The target is an Rrf2 family transcriptional regulator from Candidatus Glassbacteria, possibly just one domain of the protein.

Target sequence: MLSQTGQYALRAMGRLAAWSEDGKYHLARSISRELGIPQQYLSKVLHALARKGLLDSQRGRQGGFRLSRPAGEISLHEVLDPLEDLSRFEECLLGGIVCSDSRSCVIHDKWGELREKYVSFLKNTKLNQLVISR

Starting binder, an 80-residue miniprotein: GEQEEQIRRMFAFLARWAREEGNERLARLFASLARRVAREPSLARRLLREVVENARSIFSEEERDSEYVLEDFYYDIEDQ

The predicted pose of the binder on its target:
Amino acid sequence: MLSQTGQYALRAMGRLAAWSEDGKYHLARSISRELGIPQQYLSKVLHALARKGLLDSQRGRQGGFRLSRPAGEISLHEVLDPLEDLSRFEECLLGGIVCSDSRSCVIHDKWGELREKYVSFLKNTKLNQLVISR
Amino acid sequence: GEQEEQIRRMFAFLARWAREEGNERLARLFASLARRVAREPSLARRLLREVVENARSIFSEEERDSEYVLEDFYYDIEDQ
């Protein structure tokens, strides 16, 4: 369901949420070491999130990342939207075989219902609700 | 050794990332650098430094995330 990139993003953002009370910046390598995520993938994800305004970033050896807003104000949807192709959930589950016709099928309608519930879950769940297992 | 292999993997990662984005120029550059490090690991640190020092000519504004990822990695290598 989620790509590897989306999974890494949620794990990293959850960890940053847990660390957010001190206001400090955290290096990509520190987050990588804590979560066991390869640093190059993590660094790519963190910079993408910072470009979208979800993280403050500071360059250099003494820099890193921190949440730009309180964890309770950031939804999972906001984290995933810049990283996932959420439009894939608008596609017909069967590759558009029936959904390109003038008539919908039962699978199209049921897939639409499931997709709506999934997106709603993402929009209504905030970072401070994540539990990152260690 | 270990640092040289890390550098080769970073160049390979940047090449794959560039290819995924349709950026053949960067894909070829970093794939070539990964192969050069594989053939002659002793060049790894020099090649990394040269890319970082020439980042403005190598990375466009649209490629800035790649530059920052490489910069993060560079500082990590220096700290080892």

The site on the target is rich in positive charge. Helices supply Arg29 and the stretch from Gln39 to Arg51, and a loop adds Arg59, Gly60 and Arg61. The binder meets this surface with its first and fourth helices.

All structures and outcomes here come from computational prediction, and none is measured. Each design is compared with the template, meaning the best design so far. Replacements are always in the binder.

## Design 1: positions 68 and 72

Q: How does Tyr68Asp with Asp72Tyr look for binding?

A: Very poor; predicted binding deteriorates sharply. In the template, Tyr68 rests against the target's His47 and Arg59, while Asp72 hydrogen-bonds to its Ser43 and His47. The exchange puts a small acid in place of a packing ring and a ring in place of a compact hydrogen-bond acceptor. No reliable bound arrangement emerges, and either replacement could be responsible.

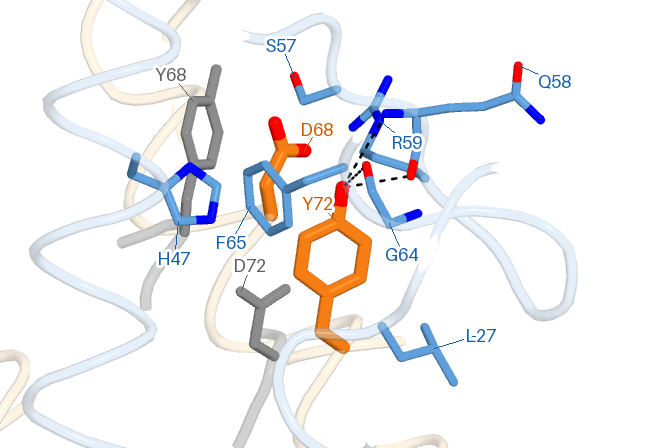
Tyr68Asp and Asp72Tyr near the target's His47 and Arg59, with old side chains gray, new ones orange and target residues blue. In every panel, a dashed line is a polar contact in that particular model; the text counts only contacts that most of the models share.

## Design 2: positions 65 and 71

Q: Is the Asp65Glu, Glu71Arg variant predicted to be the better binder?

A: No, it is predicted to be far worse. Asp65 touches the target's His47 and forms a salt bridge with its Arg51, and Glu71 pairs with its Arg59. The variant's placement is uncertain. An arginine facing Arg59 may be repelled, but the longer acid at 65 could also contribute.

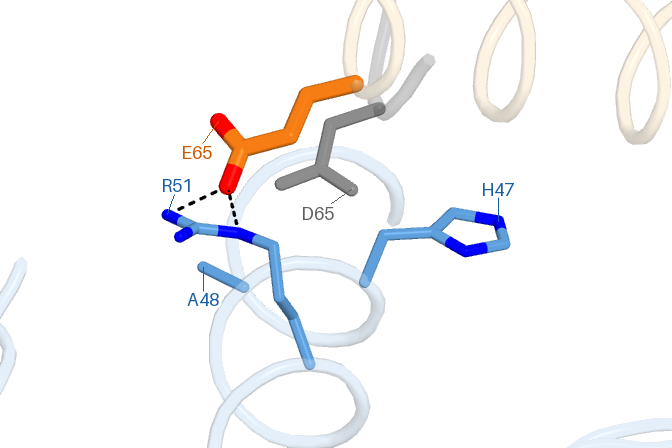
Asp65Glu beside the target's His47, Ala48 and Arg51.

## Design 3: position 17

Q: Could Trp17Asp cost the binder some of its grip on the target?

A: Yes, the predicted grip loosens. Trp17, in the first helix, lies against the target's Lys44, and with aspartate the binder has no dependable docked position. A broad ring along the lysine's hydrocarbon stem seems to suit this spot better than a short side chain of opposite charge.

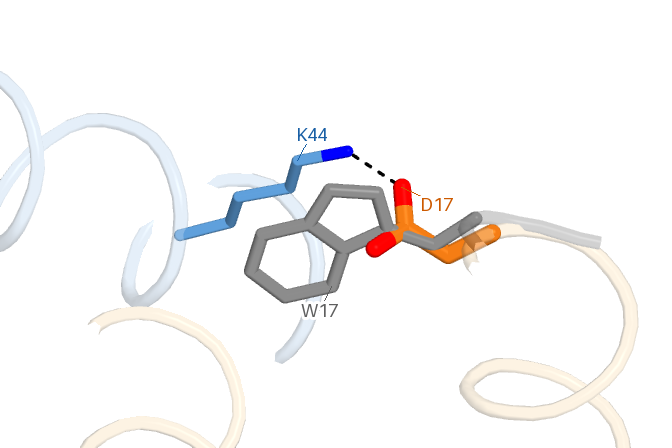
Trp17Asp beside the target's Lys44.

## Design 4: position 10

Q: In which direction does Met10Phe push binding?

A: Steeply downward, in the prediction. Met10 leans on the target's Gln40, whereas the phenylalanine variant cannot be placed with confidence. A rigid ring may not fit where flexible methionine does.

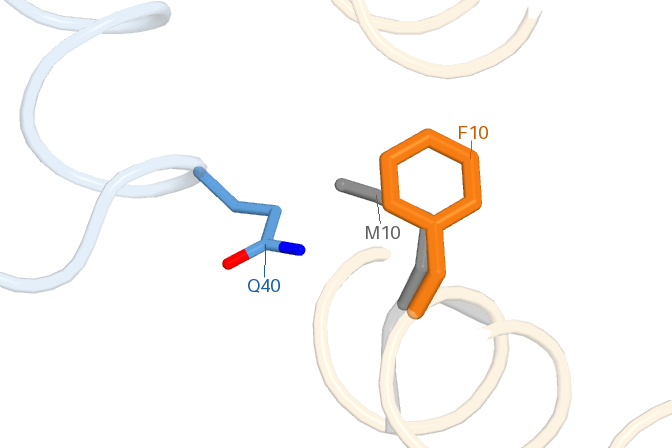
Met10Phe beside the target's Gln40.

## Design 5: position 55

Q: How does Ala55Pro look for binding?

A: Poor; computed binding falls a long way. Ala55 has no lasting contact with the target, yet the variant's docking becomes uncertain. Proline lacks the backbone amide hydrogen a helix needs, so it probably distorts the third helix and disturbs the interface indirectly.

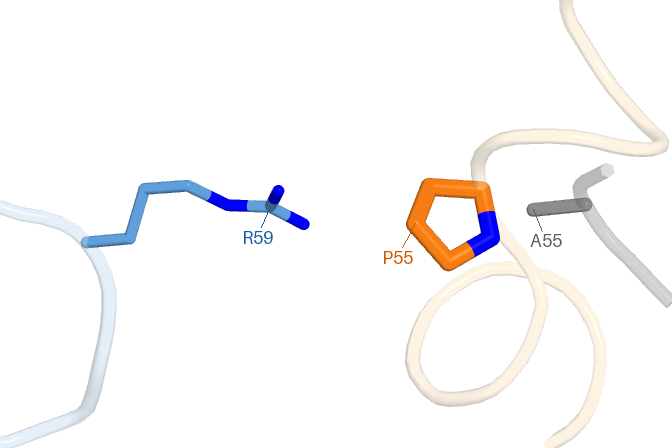
Ala55Pro laid onto the template's pose, with the target's Arg59.

## Design 6: positions 13 and 71

Q: Is the Phe13Ser, Glu71Trp variant predicted to bind better?

A: No, much worse. Phe13 nestles against the target's Gln40, Tyr41 and Lys44, a surface serine is too small to cover. Tryptophan at 71 cannot keep the salt bridge to the target's Arg59. No convincing complex is found, and the two effects cannot be separated.

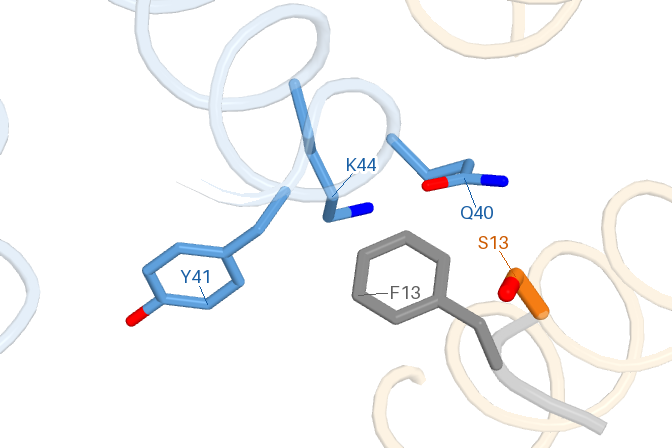
Phe13Ser beside the target's Gln40, Tyr41 and Lys44.

## Design 7: position 76

Q: Could Asp76Ala weaken the binder's grip?

A: No, the modelled grip tightens greatly. Asp76 presses against the target's Arg29 and Gln39, forming a salt bridge with Arg29, while alanine only grazes them. The binder's Glu78 also loses its bridge to the target's Arg61, but a backbone hydrogen bond appears between the binder's Asp72 and the target's Gln39. The smaller, helix-friendly side chain may let the fourth helix settle more favorably. This design becomes the template.

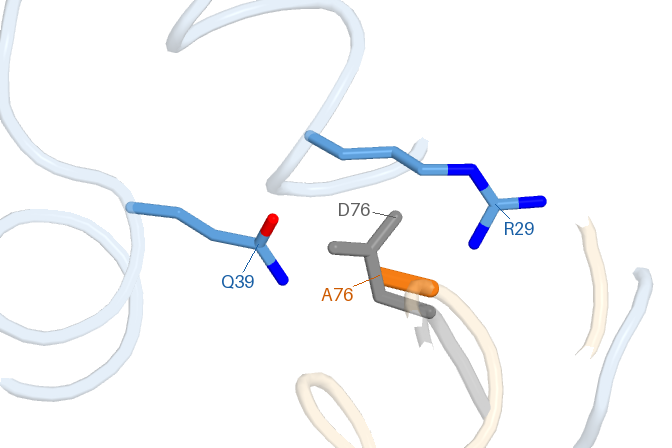
Asp76Ala beside the target's Arg29 and Gln39.

## Design 8: positions 24 and 52

Q: Which way does Glu24Arg with Val52Phe push binding?

A: Upward, by prediction. These positions lie in the second and third helices, and neither holds a steady contact with the target before or after. Contacts therefore do not explain the gain, though an effect on the binder's own fold is possible. Neither replacement can be credited alone, and both join Ala76 in the template.

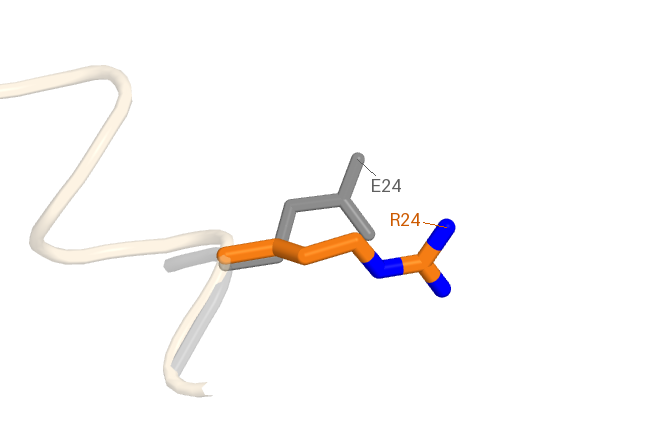
Glu24Arg, with no target residue close enough to draw.

## Design 9: position 76

Q: How does Ala76Asp look for binding?

A: Poor; predicted binding declines. Alanine now rests on the target's Arg29. Aspartate keeps that contact and restores the salt bridge, but the backbone hydrogen bond between the binder's Asp72 and the target's Gln39 disappears. This mirrors design 7 and suggests that the fit alanine allows is worth more than the charge pair.

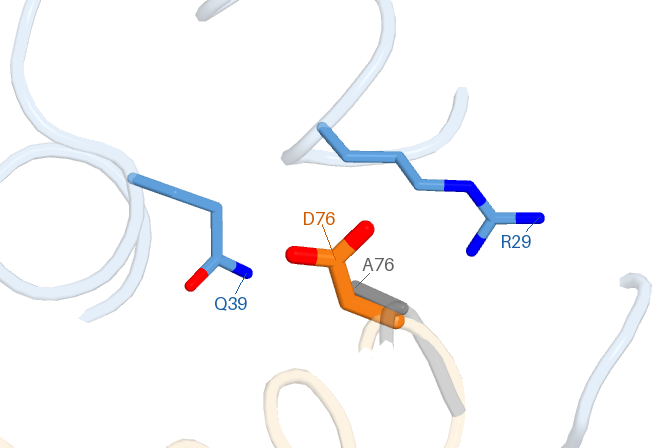
Ala76Asp beside the target's Arg29 and Gln39.

## Design 10: position 72

Q: Is the Asp72Ile variant predicted to be the better binder?

A: No, it is predicted to be far weaker. Besides its backbone link to the target's Gln39, Asp72 hydrogen-bonds to the target's Ser43 and His47. Isoleucine's side chain cannot form such bonds, and the variant has no trustworthy pose. This pocket appears to need a small polar partner, which also fits design 1.

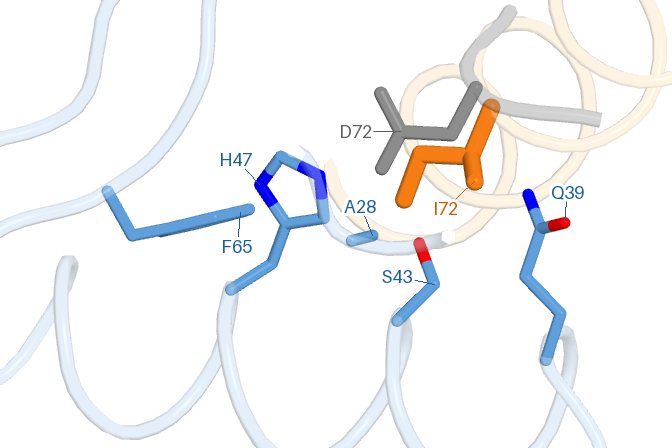
Asp72Ile laid onto the template's pose, near the target's Gln39, Ser43 and His47.

## Design 11: positions 67 and 71

Q: Could Glu67Asp with Glu71Asp cost the binder some grip?

A: Yes, the computed grip loosens severely. Both glutamates form salt bridges with the target's Arg59 in the template, and the variant's position is unresolved. Aspartate keeps the charge but is one carbon shorter and less suited to a helix, so reach or helix stability may suffer at either position.

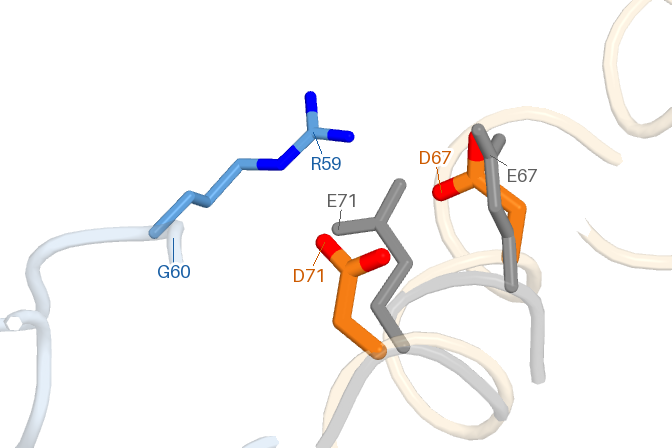
Glu67Asp and Glu71Asp laid onto the template's pose, near the target's Arg59 and Gly60.

## Design 12: position 10

Q: In which direction does Met10Ile push binding?

A: Nowhere; predicted binding stays about level, and the template keeps Met10. Methionine now only brushes the target's Gln40, and isoleucine sits more firmly against it without evident benefit. The position seems to accept a medium aliphatic side chain more readily than the ring tried on the earlier template.

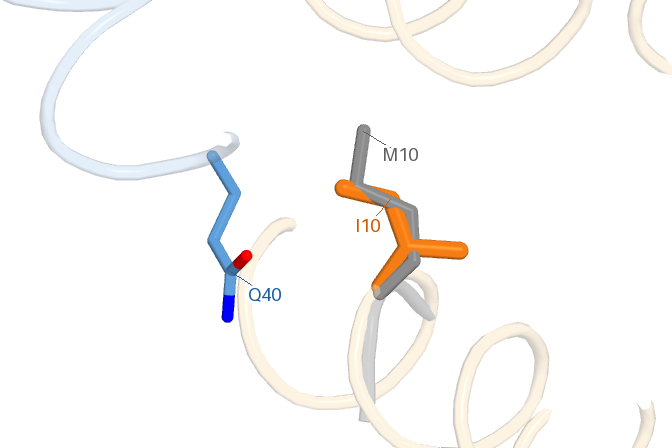
Met10Ile beside the target's Gln40.

## Design 13: positions 65 and 76

Q: How does Asp65Gly with Ala76Met look for binding?

A: Very poor; modelled binding drops heavily. Glycine removes the acid that pairs with the target's Arg51 and may loosen the helix. Methionine adds bulk where alanine meets the target's Arg29. The complex is too uncertain to show new contacts, and either change could account for the loss.

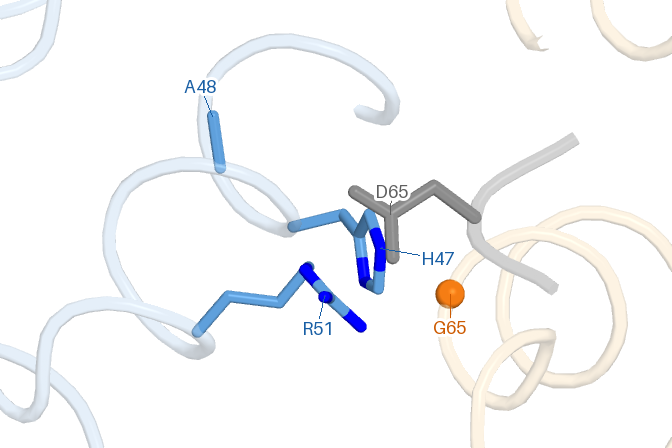
Asp65Gly beside the target's His47, Ala48 and Arg51.

## Design 14: positions 13 and 75

Q: Is the Phe13Ile, Tyr75Phe variant predicted to come out ahead?

A: No, far behind. Ile13 still touches the target's Gln40 and Tyr41 but misses its Lys44, and the binder's Glu20 loses its bridge to that lysine. The binder's Trp17 gains contact with Gln40 and Tyr41, and its Val69 with Gln40, suggesting a shifted interface. Phe75 lies on the target's Gly60 and Arg61 as tyrosine did. The contacts point toward position 13, but losing the hydroxyl at 75 may matter too.

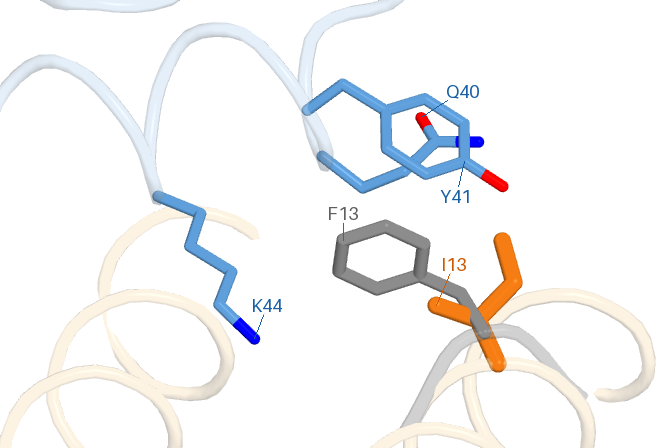
Phe13Ile beside the target's Gln40, Tyr41 and Lys44.

## Design 15: position 65

Q: Could Asp65Leu cost the binder some of its hold?

A: Yes, the predicted hold becomes much weaker. Leucine lies against the target's His47 and Arg51, but the salt bridge to Arg51 is gone, as is the backbone hydrogen bond between the binder's Asp72 and the target's Gln39. Hydrophobic contact apparently cannot stand in for the acid here.

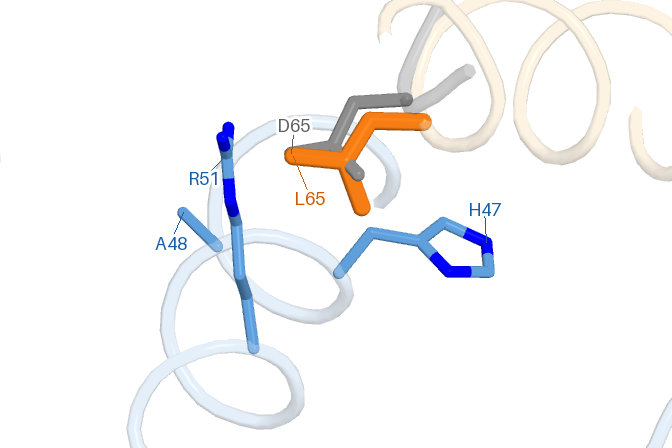
Asp65Leu beside the target's His47, Ala48 and Arg51.

## Design 16: position 20

Q: Which way does Glu20Asp push binding?

A: Neither way; computed binding is roughly unchanged, so Glu20 stays. Glutamate forms a salt bridge with the target's Lys44, while the shorter aspartate has no persistent target contact. That bridge appears to contribute little.

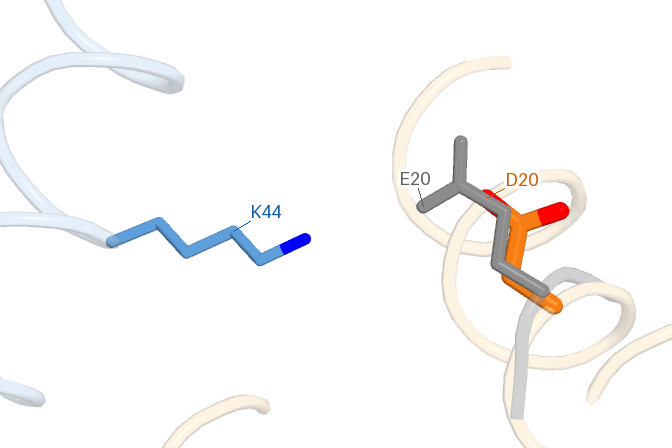
Glu20Asp beside the target's Lys44.

## What the target wants

The best design overall is design 8, which carries Glu24Arg, Val52Phe and Asp76Ala. It is predicted to bind far better than the starting binder, with a confidently modelled interface.

Final sequence: GEQEEQIRRMFAFLARWAREEGNRRLARLFASLARRVAREPSLARRLLREVFENARSIFSEEERDSEYVLEDFYYAIEDQ

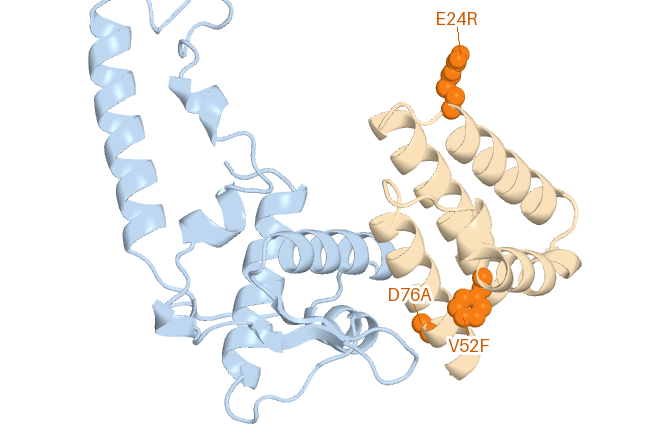
The whole final complex, with the target pale blue, the binder pale orange and the side chains that differ from the start as orange spheres.

On the binder's fourth helix, the predictions favor aspartate at 72 for the target's Ser43 and His47, aspartate at 65 for its Arg51, and alanine at 76 beside its Arg29. They also favor keeping Glu67 and Glu71 opposite the target's Arg59, along with Tyr68 and Tyr75 for packing, although these were changed only in pairs. The binder's Val69 and Asp79 add contacts but remain untested.

On the first helix, the predictions favor aromatic side chains: Trp17 against the target's Lys44 and, less certainly, Phe13 across its Gln40, Tyr41 and Lys44. Position 10 accepts methionine or isoleucine, and position 20 either acid. Away from the interface, the binder's Arg24 and Phe52 are favored as a pair.

The predictions argue against hydrophobic replacements at 65 or 72, phenylalanine at 10 and proline at 55. They also disfavor aspartate at 17 or 76, so even on this positively charged site, an acid facing a lysine or arginine is not always the preferred choice.